Researcher: The target is a toxin of the RelE/ParE family, from a type II toxin-antitoxin system in Hyphomicrobiales: MHIVYTRRALDHLATHAAAIARDNPGAAREQVARIRRSINQLATFPDMGRPGRIEGTRELAAPRTQFVIVYRTEPQRVVILRVLHGRQKYP

The starting binder is a 124-residue nanobody: QVQLQESGGGLVQAGDSLRLSCAASGRTFSIIQMGWFRQAPGKEREFVAGIRMRIGSTHYADFVKGRFTISRDNVKNTVYLQMNSLKPEDTAVYYCAALARDYRSSLDDYNIYWGQGTQVTVSS

Folding the sequences together gives this model.
């Protein structure tokens, strides 16, 4: 399966990385790497996340981060919808 | 670290059945999901079937059309793929994959492990 990021998900990731980098650039790189690793694992096991708050979505906590990946599985791809800190409210 | 060993492949005729096995071994770990993938020459590896090891829920690719059944044995850390009504287009190398968590790893909580593959050849 292919991984596809929405614009919103890319913006979330960039915003989170910049916020962490202000205080600790090394931690920012590490956290982004953990998030991307978890996202890439969805290409092999797309249902490893739990059913999401919005019908048709799933949520995966990125290990050893405070971030949750919100995504949807489509027949030939996994669409990354959001990257949220902790238990942020959404939509 | 998890090691996966597939077995049960072979040469059969169209309409026959085969049963593949994949045994997981290694150091202390928790296997979350296992699955079967296949790759024909010149094609991309494609999903066949998956199972969540704890609860036993299963998922199948559309081309399976009820012909294949995945099952597990949590005591042996083994999954099976029962393949019925085999067709020549099912000819491929079949790979086992596992999503596992190493209790003692502090770097990454989840890893994906792959077996070496077992050949299935279906002649007409």
């Amino acid at each position: 399966m292919h991984i596809v990021y929405t614009r919103r998900a890319l913006d979330h990731l960039a915003t989170h990385a910049a916020a962490i980098a202000r205080d600790n650039p090394g931690a920012a790189r590490e956290q982004v790497a953990r998030i991307r690793r978890s996202i890439n694992q969805l290409a092999t096991f797309p249902d490893m996340g739990r059913p999401g708050r919005i019908e048709g979505t799933r949520e995966l906590a990125a290990p050893r981060t405070q971030f949750v990946i919100v995504y949807r599985t489509e027949p030939q791809r996994v669409v990354i919808l959001r990257v949220l800190h902790g238990r942020q409210k959404y939509p | 670290q998890v090691q996966l060993q597939e077995s049960g492949g072979g040469l059969v005729q169209a309409g026959d059945s085969l049963r593949l096995s994949c045994a997981a071994s290694g150091r202390t770990f928790s296997i979350i999901q296992m699955g079967w993938f296949r790759q024909a020459p010149g094609k991309e590896r494609e999903f066949v079937a998956g199972i969540r090891m704890r609860i036993g829920s299963t998922h199948y690719a559309d081309f399976v059309k009820g012909r294949f059944t995945i099952s597990r044995d949590n005591v042996k850390n083994t999954v099976y793929l029962q393949m019925n009504s085999l067709k020549p287009e099912d000819t491929a190398v079949y790979y086992c994959a596992a999503l596992a968590r190493d209790y003692r790893s502090s770097l990454d909580d989840y890893n994906i492990y792959w077996g070496q593959g077992t050949q299935v050849t279906v002649s007409s």

How does it sit?

Modeller: All structures and outcomes here are computed predictions, so experiments might show something different. Numbering runs sequentially along each chain, with no antibody scheme.

The binder's Q33 in CDR1 and A97, L99 and I112 in CDR3 gather around target F45. L99 also meets target M48, and I112 lies against target Q41 and T44. Framework residues F37 and W114 rest on that same threonine. Hydrogen bonds link binder Q33 and R52 to target D47, binder N111 to target R37, and the backbone of binder Y110 to target R37 and Q41.

Researcher: The first round swaps D108N and Y110F into the binder. Would that raise or lower binding?

Modeller: Neither, most likely, so the start remains the running best. F110 keeps the backbone hydrogen bonds and the packing against target M48, suggesting that the tyrosine hydroxyl is dispensable. N108 gains only a glancing contact with target P63.

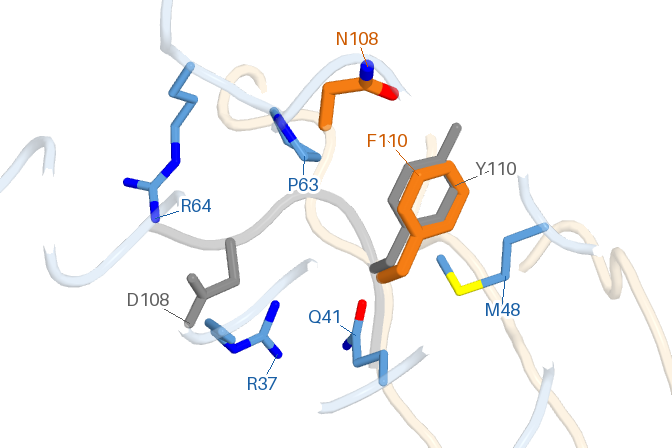
Y110F and D108N, with old side chains in gray, new ones in orange, and target R37, Q41, M48, P63 and R64 in blue. These views use one predicted model apiece and draw its polar contacts as dashes; the text goes by what most predictions agree on, which may be fewer bonds.

Researcher: Do G35M and L107Q tend to improve or spoil binding?

Modeller: They are predicted to spoil it badly. Binder G35 grazes target F45 and L107 rests against target R64, but the variant cannot be placed reliably. With no new contacts to compare, neither swap can be singled out.

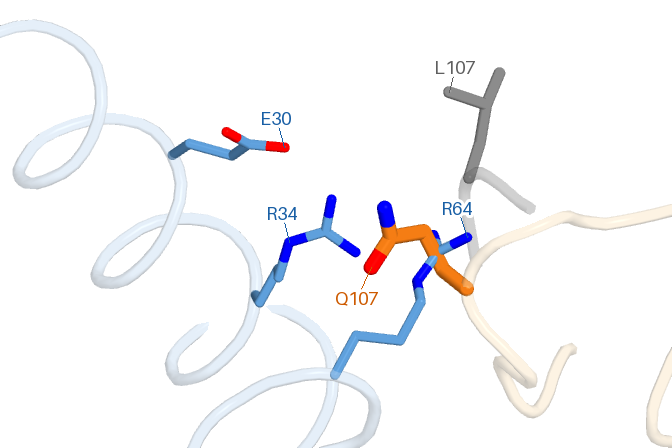
L107Q laid onto the earlier design's pose, near target E30, R34 and R64.

Researcher: What do S106Y and D108H do to complex formation?

Modeller: It is predicted to be favoured, and this becomes the running best. Binder position 106 has no lasting contact before or after, and H108 only brushes target P63, so the contacts do not explain the gain.

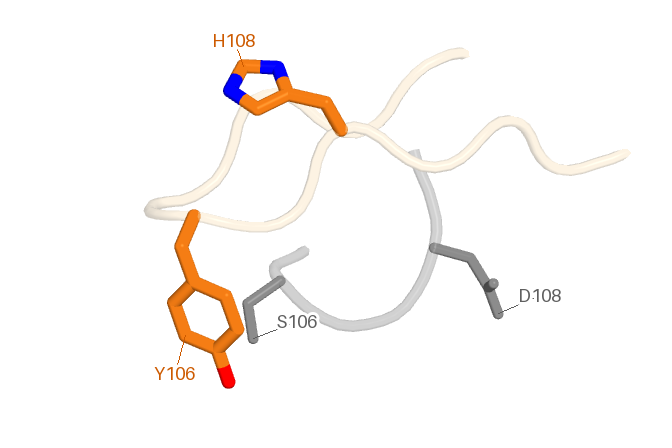
D108H and S106Y, with the old binder laid onto the new pose and no target residue close enough to draw.

Researcher: Would I32A, M34V, H108N and Y110F hurt the binder's grip?

Modeller: No, the predicted grip improves, and all four carry forward. In CDR1, position 32 still makes no stable contact and 34 still grazes target F45. In CDR3, N108 brushes target P63 as histidine does. F110 keeps its backbone bonds but gives up the tyrosine's packing on target M48 and P63, while binder D109 settles against P63. That rearrangement may help, though no single swap can take the credit.

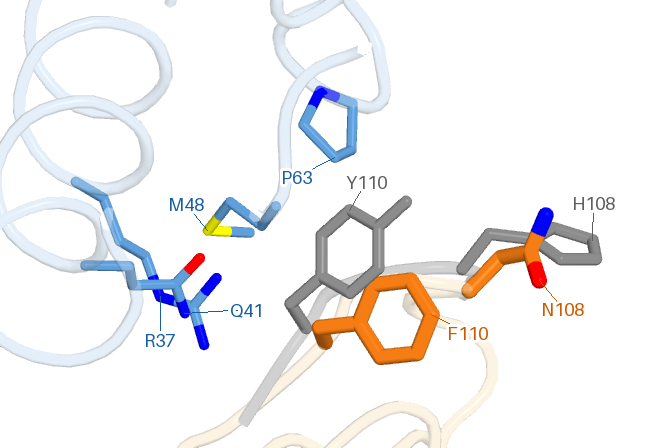
Y110F and H108N beside target R37, Q41, M48 and P63.

Researcher: Relative to that running best, would Q33F and L107Q raise or lower binding?

Modeller: Lower it sharply, most likely. F33 still meets target F45, but its ring cannot make glutamine's hydrogen bond to target D47. Binder R52 also loses its salt bridge to D47, while A97 and D109 lose their packing on target F45 and P63, respectively. New contacts, including a backbone hydrogen bond from Q107 to target R64 and a salt bridge from D109 to target R34, apparently cannot compensate.

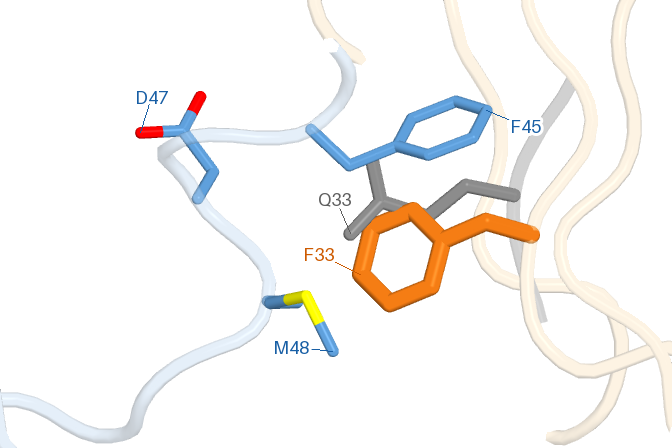
Q33F beside target F45, D47 and M48.

Researcher: Do V34I, L99F, D109S and N111D improve or spoil binding?

Modeller: They spoil predicted binding severely, and the binder sits differently. Position 99 leaves target F45 and M48 for A14, A17, A18 and A21. Serine loses D109's salt bridges to target R37 and R64, and position 111 trades its hydrogen bond to target R37 for a salt bridge with R36. The original site may suit neither a larger ring nor a relocated charge, but those effects are entangled.

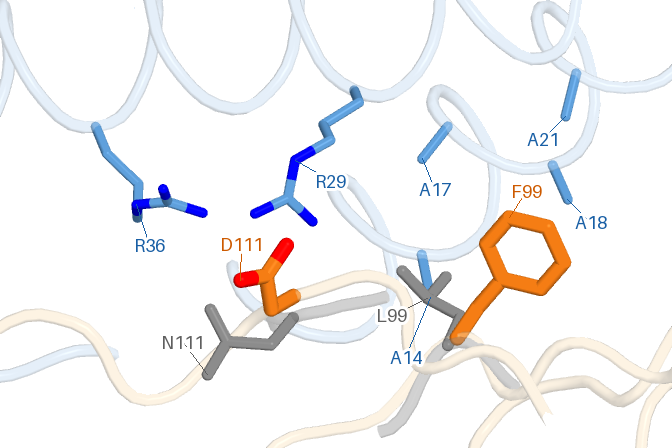
L99F and N111D, with the old binder laid onto the new pose, near target A14, A17, A18, A21, R29 and R36.

Researcher: How does complex formation fare with L99F and I112P?

Modeller: It is predicted to be strongly disfavoured, with no dependable pose. Both original side chains help enclose target F45. Phenylalanine may crowd that space, while proline offers less hydrophobic surface and restricts the CDR3 backbone.

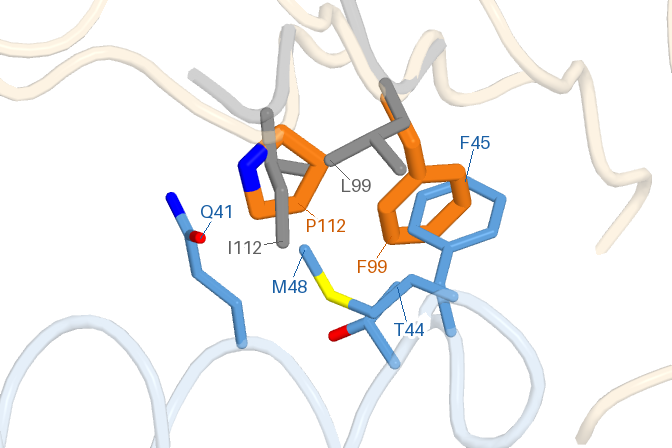
L99F and I112P laid onto the earlier design's pose, beside target Q41, T44, F45 and M48.

Researcher: Would Q33N, V34M, R52S and N111S weaken the grip?

Modeller: Yes, the modelled grip is far weaker, and the placement is uncertain. Binder Q33 and R52 both hold target D47, and both become shorter, with serine also removing the positive charge. Losing reach toward that aspartate is a plausible cause, though the other swaps may contribute.

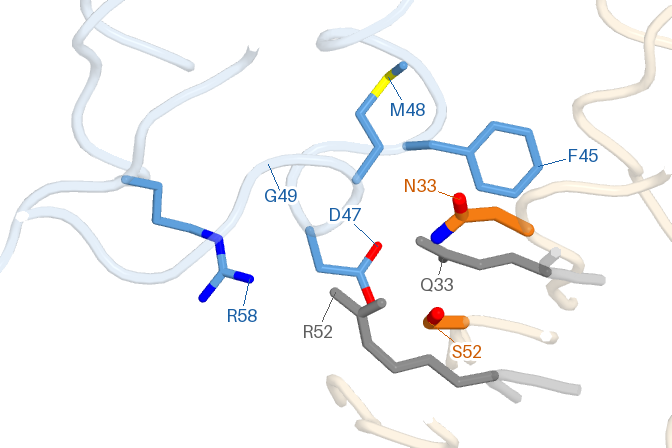
Q33N and R52S with target F45, D47, M48, G49 and R58.

Researcher: Should G35K with L107I raise or lower binding?

Modeller: Predicted binding stays about level, so the running best stands. Where glycine only grazes target F45, lysine packs against it and hydrogen-bonds to the backbone of target T44. However, binder A97 loses its hold on F45. Similarly, I107 leaves target R64 as binder Y106 moves against it. The gains and losses may cancel.

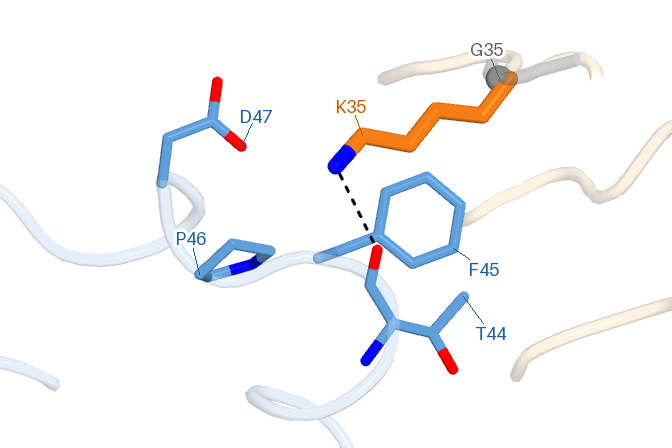
G35K beside target T44, F45, P46 and D47.

Researcher: Would L99I and N111S tend to improve binding or spoil it?

Modeller: They are expected to spoil it. I99 still meets target F45 and M48 and adds Q41, while S111 keeps the hydrogen bond to target R37. The contacts leave the decline unexplained: reaching more residues need not mean a better fit.

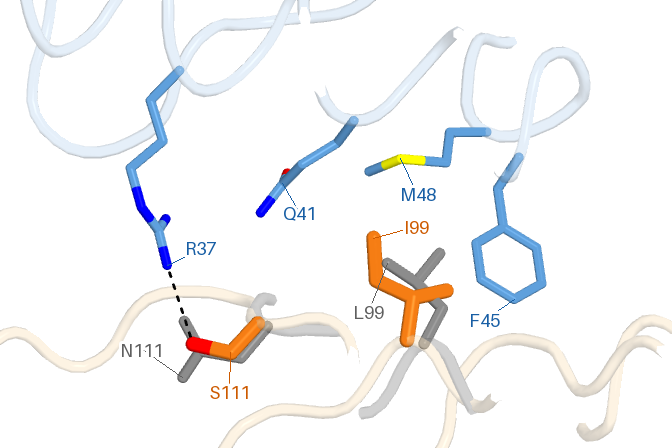
L99I and N111S beside target R37, Q41, F45 and M48.

Researcher: What is the prediction for R52Y, A98F, N111T and I112H?

Modeller: Complex formation is predicted to be heavily disfavoured, and no clear pose emerges. Tyrosine cannot replace R52's salt bridge to target D47. Histidine puts a polar ring where I112 fits against target Q41, T44 and F45, and F98 adds bulk near that phenylalanine. Any of these could contribute.

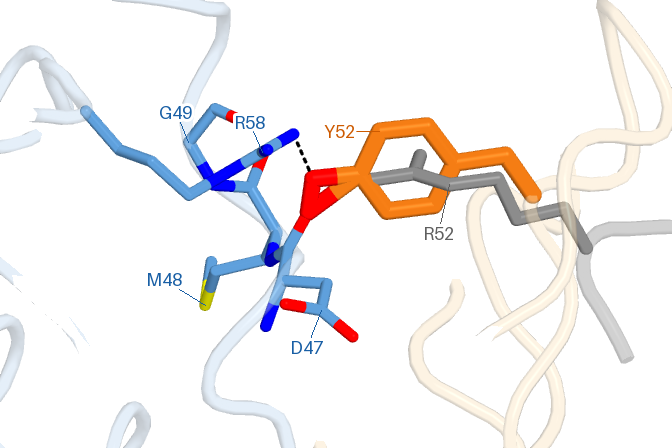
R52Y with target D47, M48, G49 and R58.

Researcher: Do V34L and L107F hurt the grip?

Modeller: Yes, predicted binding weakens. L34 skims target F45 just as valine does. F107 lies more fully against target R64 than leucine, but binder D109 comes away from target P63. The ring may gain its contact at the expense of the neighbouring loop's fit, although it is not tested alone.

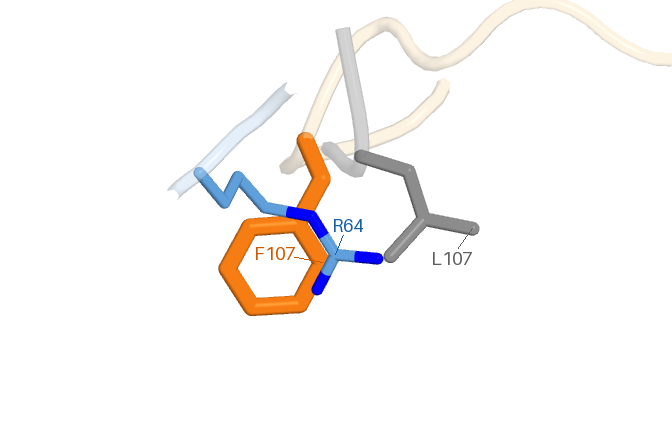
L107F beside target R64.

Researcher: Would R52N, N108Y, D109A and I112M raise or lower binding?

Modeller: Lower it greatly, by prediction, leaving no trustworthy pose. The swaps remove the charges that pair binder R52 with target D47 and binder D109 with target R37 and R64. Flexible methionine also replaces branched isoleucine beside target F45, so both charge pairing and packing may suffer.

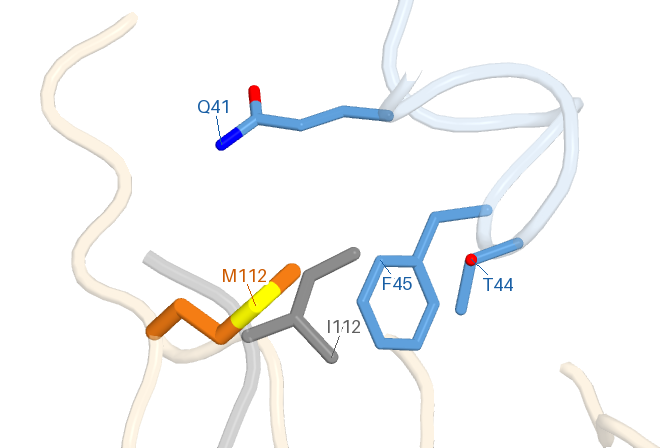
I112M with target Q41, T44 and F45.

Researcher: Do R52N, A98Y, L107Y and I112L improve or spoil things?

Modeller: They are predicted to spoil binding badly, and the binder finds no settled position. Target D47 again loses its arginine partner. Tyrosines add bulk where binder A98 and L107 only skim the target, and leucine changes the branching at 112. The lost charge is a recurring suspect, but never an isolated one.

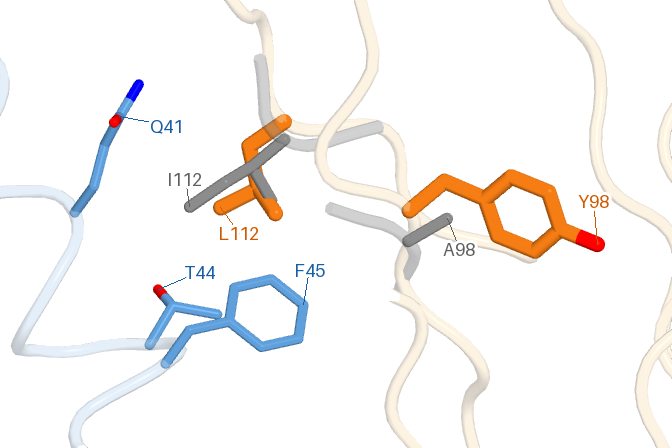
I112L and A98Y with target Q41, T44 and F45.

Researcher: How would Q33R, N108H, D109R and F110L affect complex formation?

Modeller: It is predicted to be strongly disfavoured, with the pose unresolved. D109R puts a positive charge where aspartate pairs with target R37 and R64, which probably causes repulsion. R33 might seem suited to target D47, but it may not reproduce glutamine's combination of that hydrogen bond with packing on target F45.

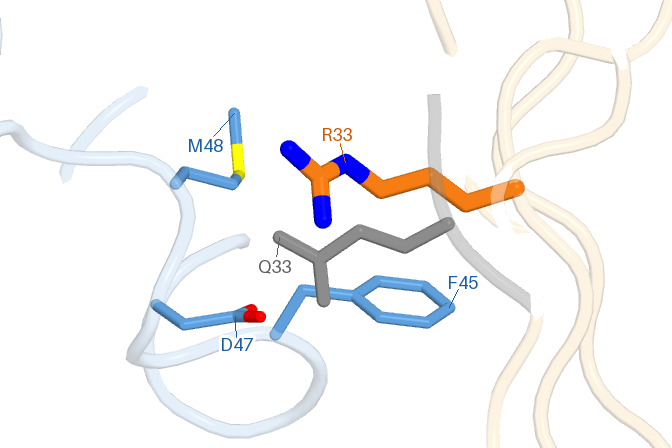
Q33R with target F45, D47 and M48.

Researcher: Would L99V and D109P loosen the grip?

Modeller: Yes, the expected loss is large, and no reliable pose remains. Valine is shorter than leucine and may fail to span target F45 and M48. Proline removes the charge facing the target's arginines and may also distort CDR3.

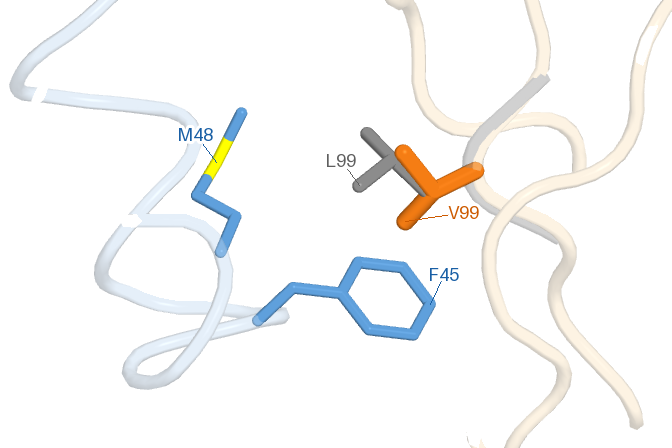
L99V laid onto the earlier design's pose, beside target F45 and M48.

Researcher: Are L107P and I112S expected to raise or lower binding?

Modeller: Lower it, most likely. Small, polar S112 only brushes target Q41 and F45, where isoleucine packs against both and T44. Binder A97 also loses F45. P107 leaves target R64, although binder Y106 takes up that contact. Thinner packing around F45 seems the likelier cause.

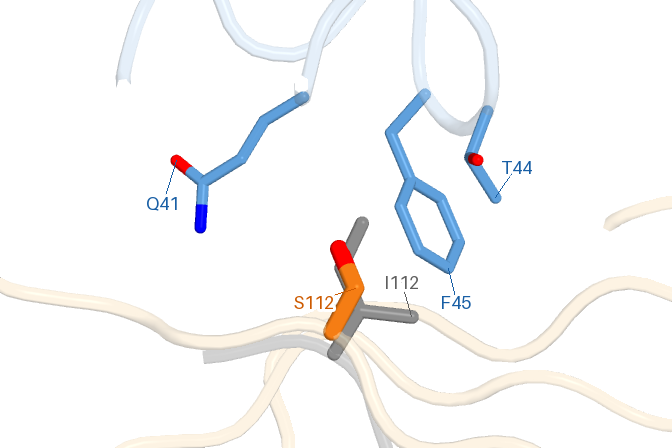
I112S beside target Q41, T44 and F45.

Researcher: Does Q33N with L99V improve or spoil binding?

Modeller: It spoils predicted binding severely, and the variant has no convincing placement. Each swap keeps its chemical character but shortens the side chain by one carbon. That suggests reach matters, from binder 33 to target D47, from binder 99 to target F45 and M48, or both.

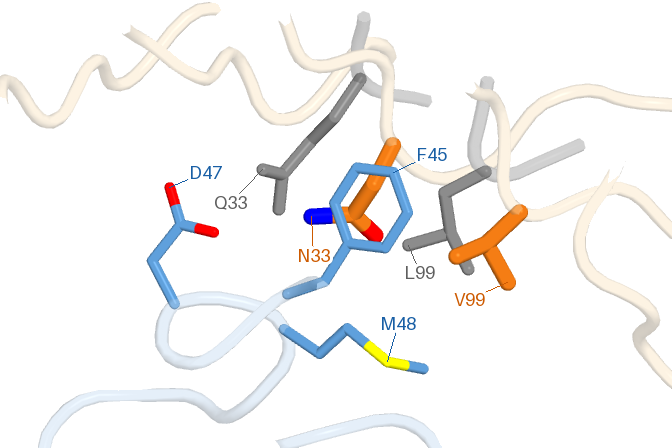
Q33N and L99V with target F45, D47 and M48.

Researcher: What do R104S and L107P do to complex formation?

Modeller: It is predicted to be favoured, making this the running best. P107 now rests against target R64, which leucine only grazes. Binder position 104 has no lasting contact either way, though removing a positive charge might help near an arginine-rich surface. Either swap could be responsible. Since proline is tolerated here, I112S looks more responsible for the earlier decline with L107P.

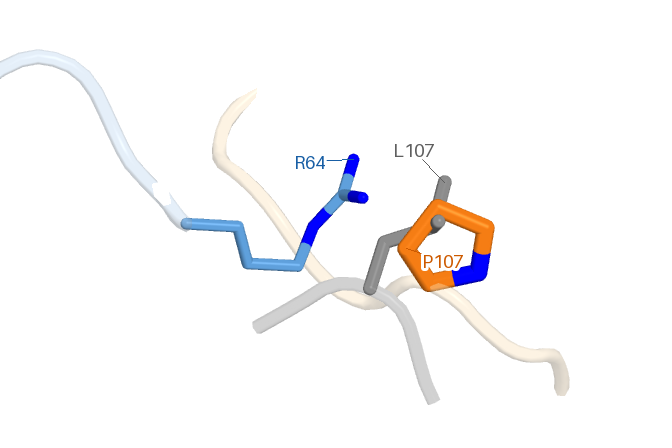
L107P beside target R64.

Researcher: Which design is best overall?

Modeller: The one from that last round: QVQLQESGGGLVQAGDSLRLSCAASGRTFSIAQVGWFRQAPGKEREFVAGIRMRIGSTHYADFVKGRFTISRDNVKNTVYLQMNSLKPEDTAVYYCAALARDYSSYPNDFNIYWGQGTQVTVSS

It carries I32A, M34V, R104S, S106Y, L107P, D108N and Y110F relative to the start. Its predicted binding is far better, and its interface is modelled with confidence.

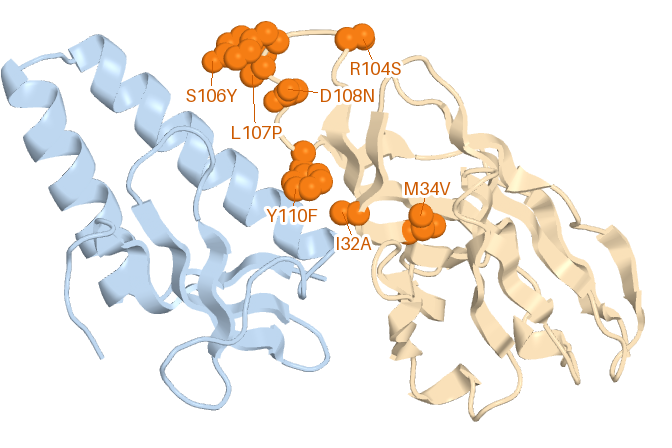
The whole final complex, with the target pale blue, the binder pale orange, and side chains that differ from the start as orange spheres.

Researcher: What does this target want from a binder?

Modeller: The predictions favour a close hydrophobic fit around target F45, T44 and M48, supplied by the binder's small A97, aliphatic L99 and I112, and aromatic F37 and W114. Around that patch they favour matched polar partners: long Q33 and positive R52 for target D47, negative D109 for target R64, and a hydrogen-bonding N111 for target R37. Binder position 110 bonds through its backbone and accepts tyrosine or phenylalanine.

They argue against resizing binder 33 or 99, replacing I112, or removing the charges at 52 and 109, although these lessons all come from combined swaps. The predicted gains come from changes at the edge of the interface, in CDR1 and CDR3, that leave those central side chains in place.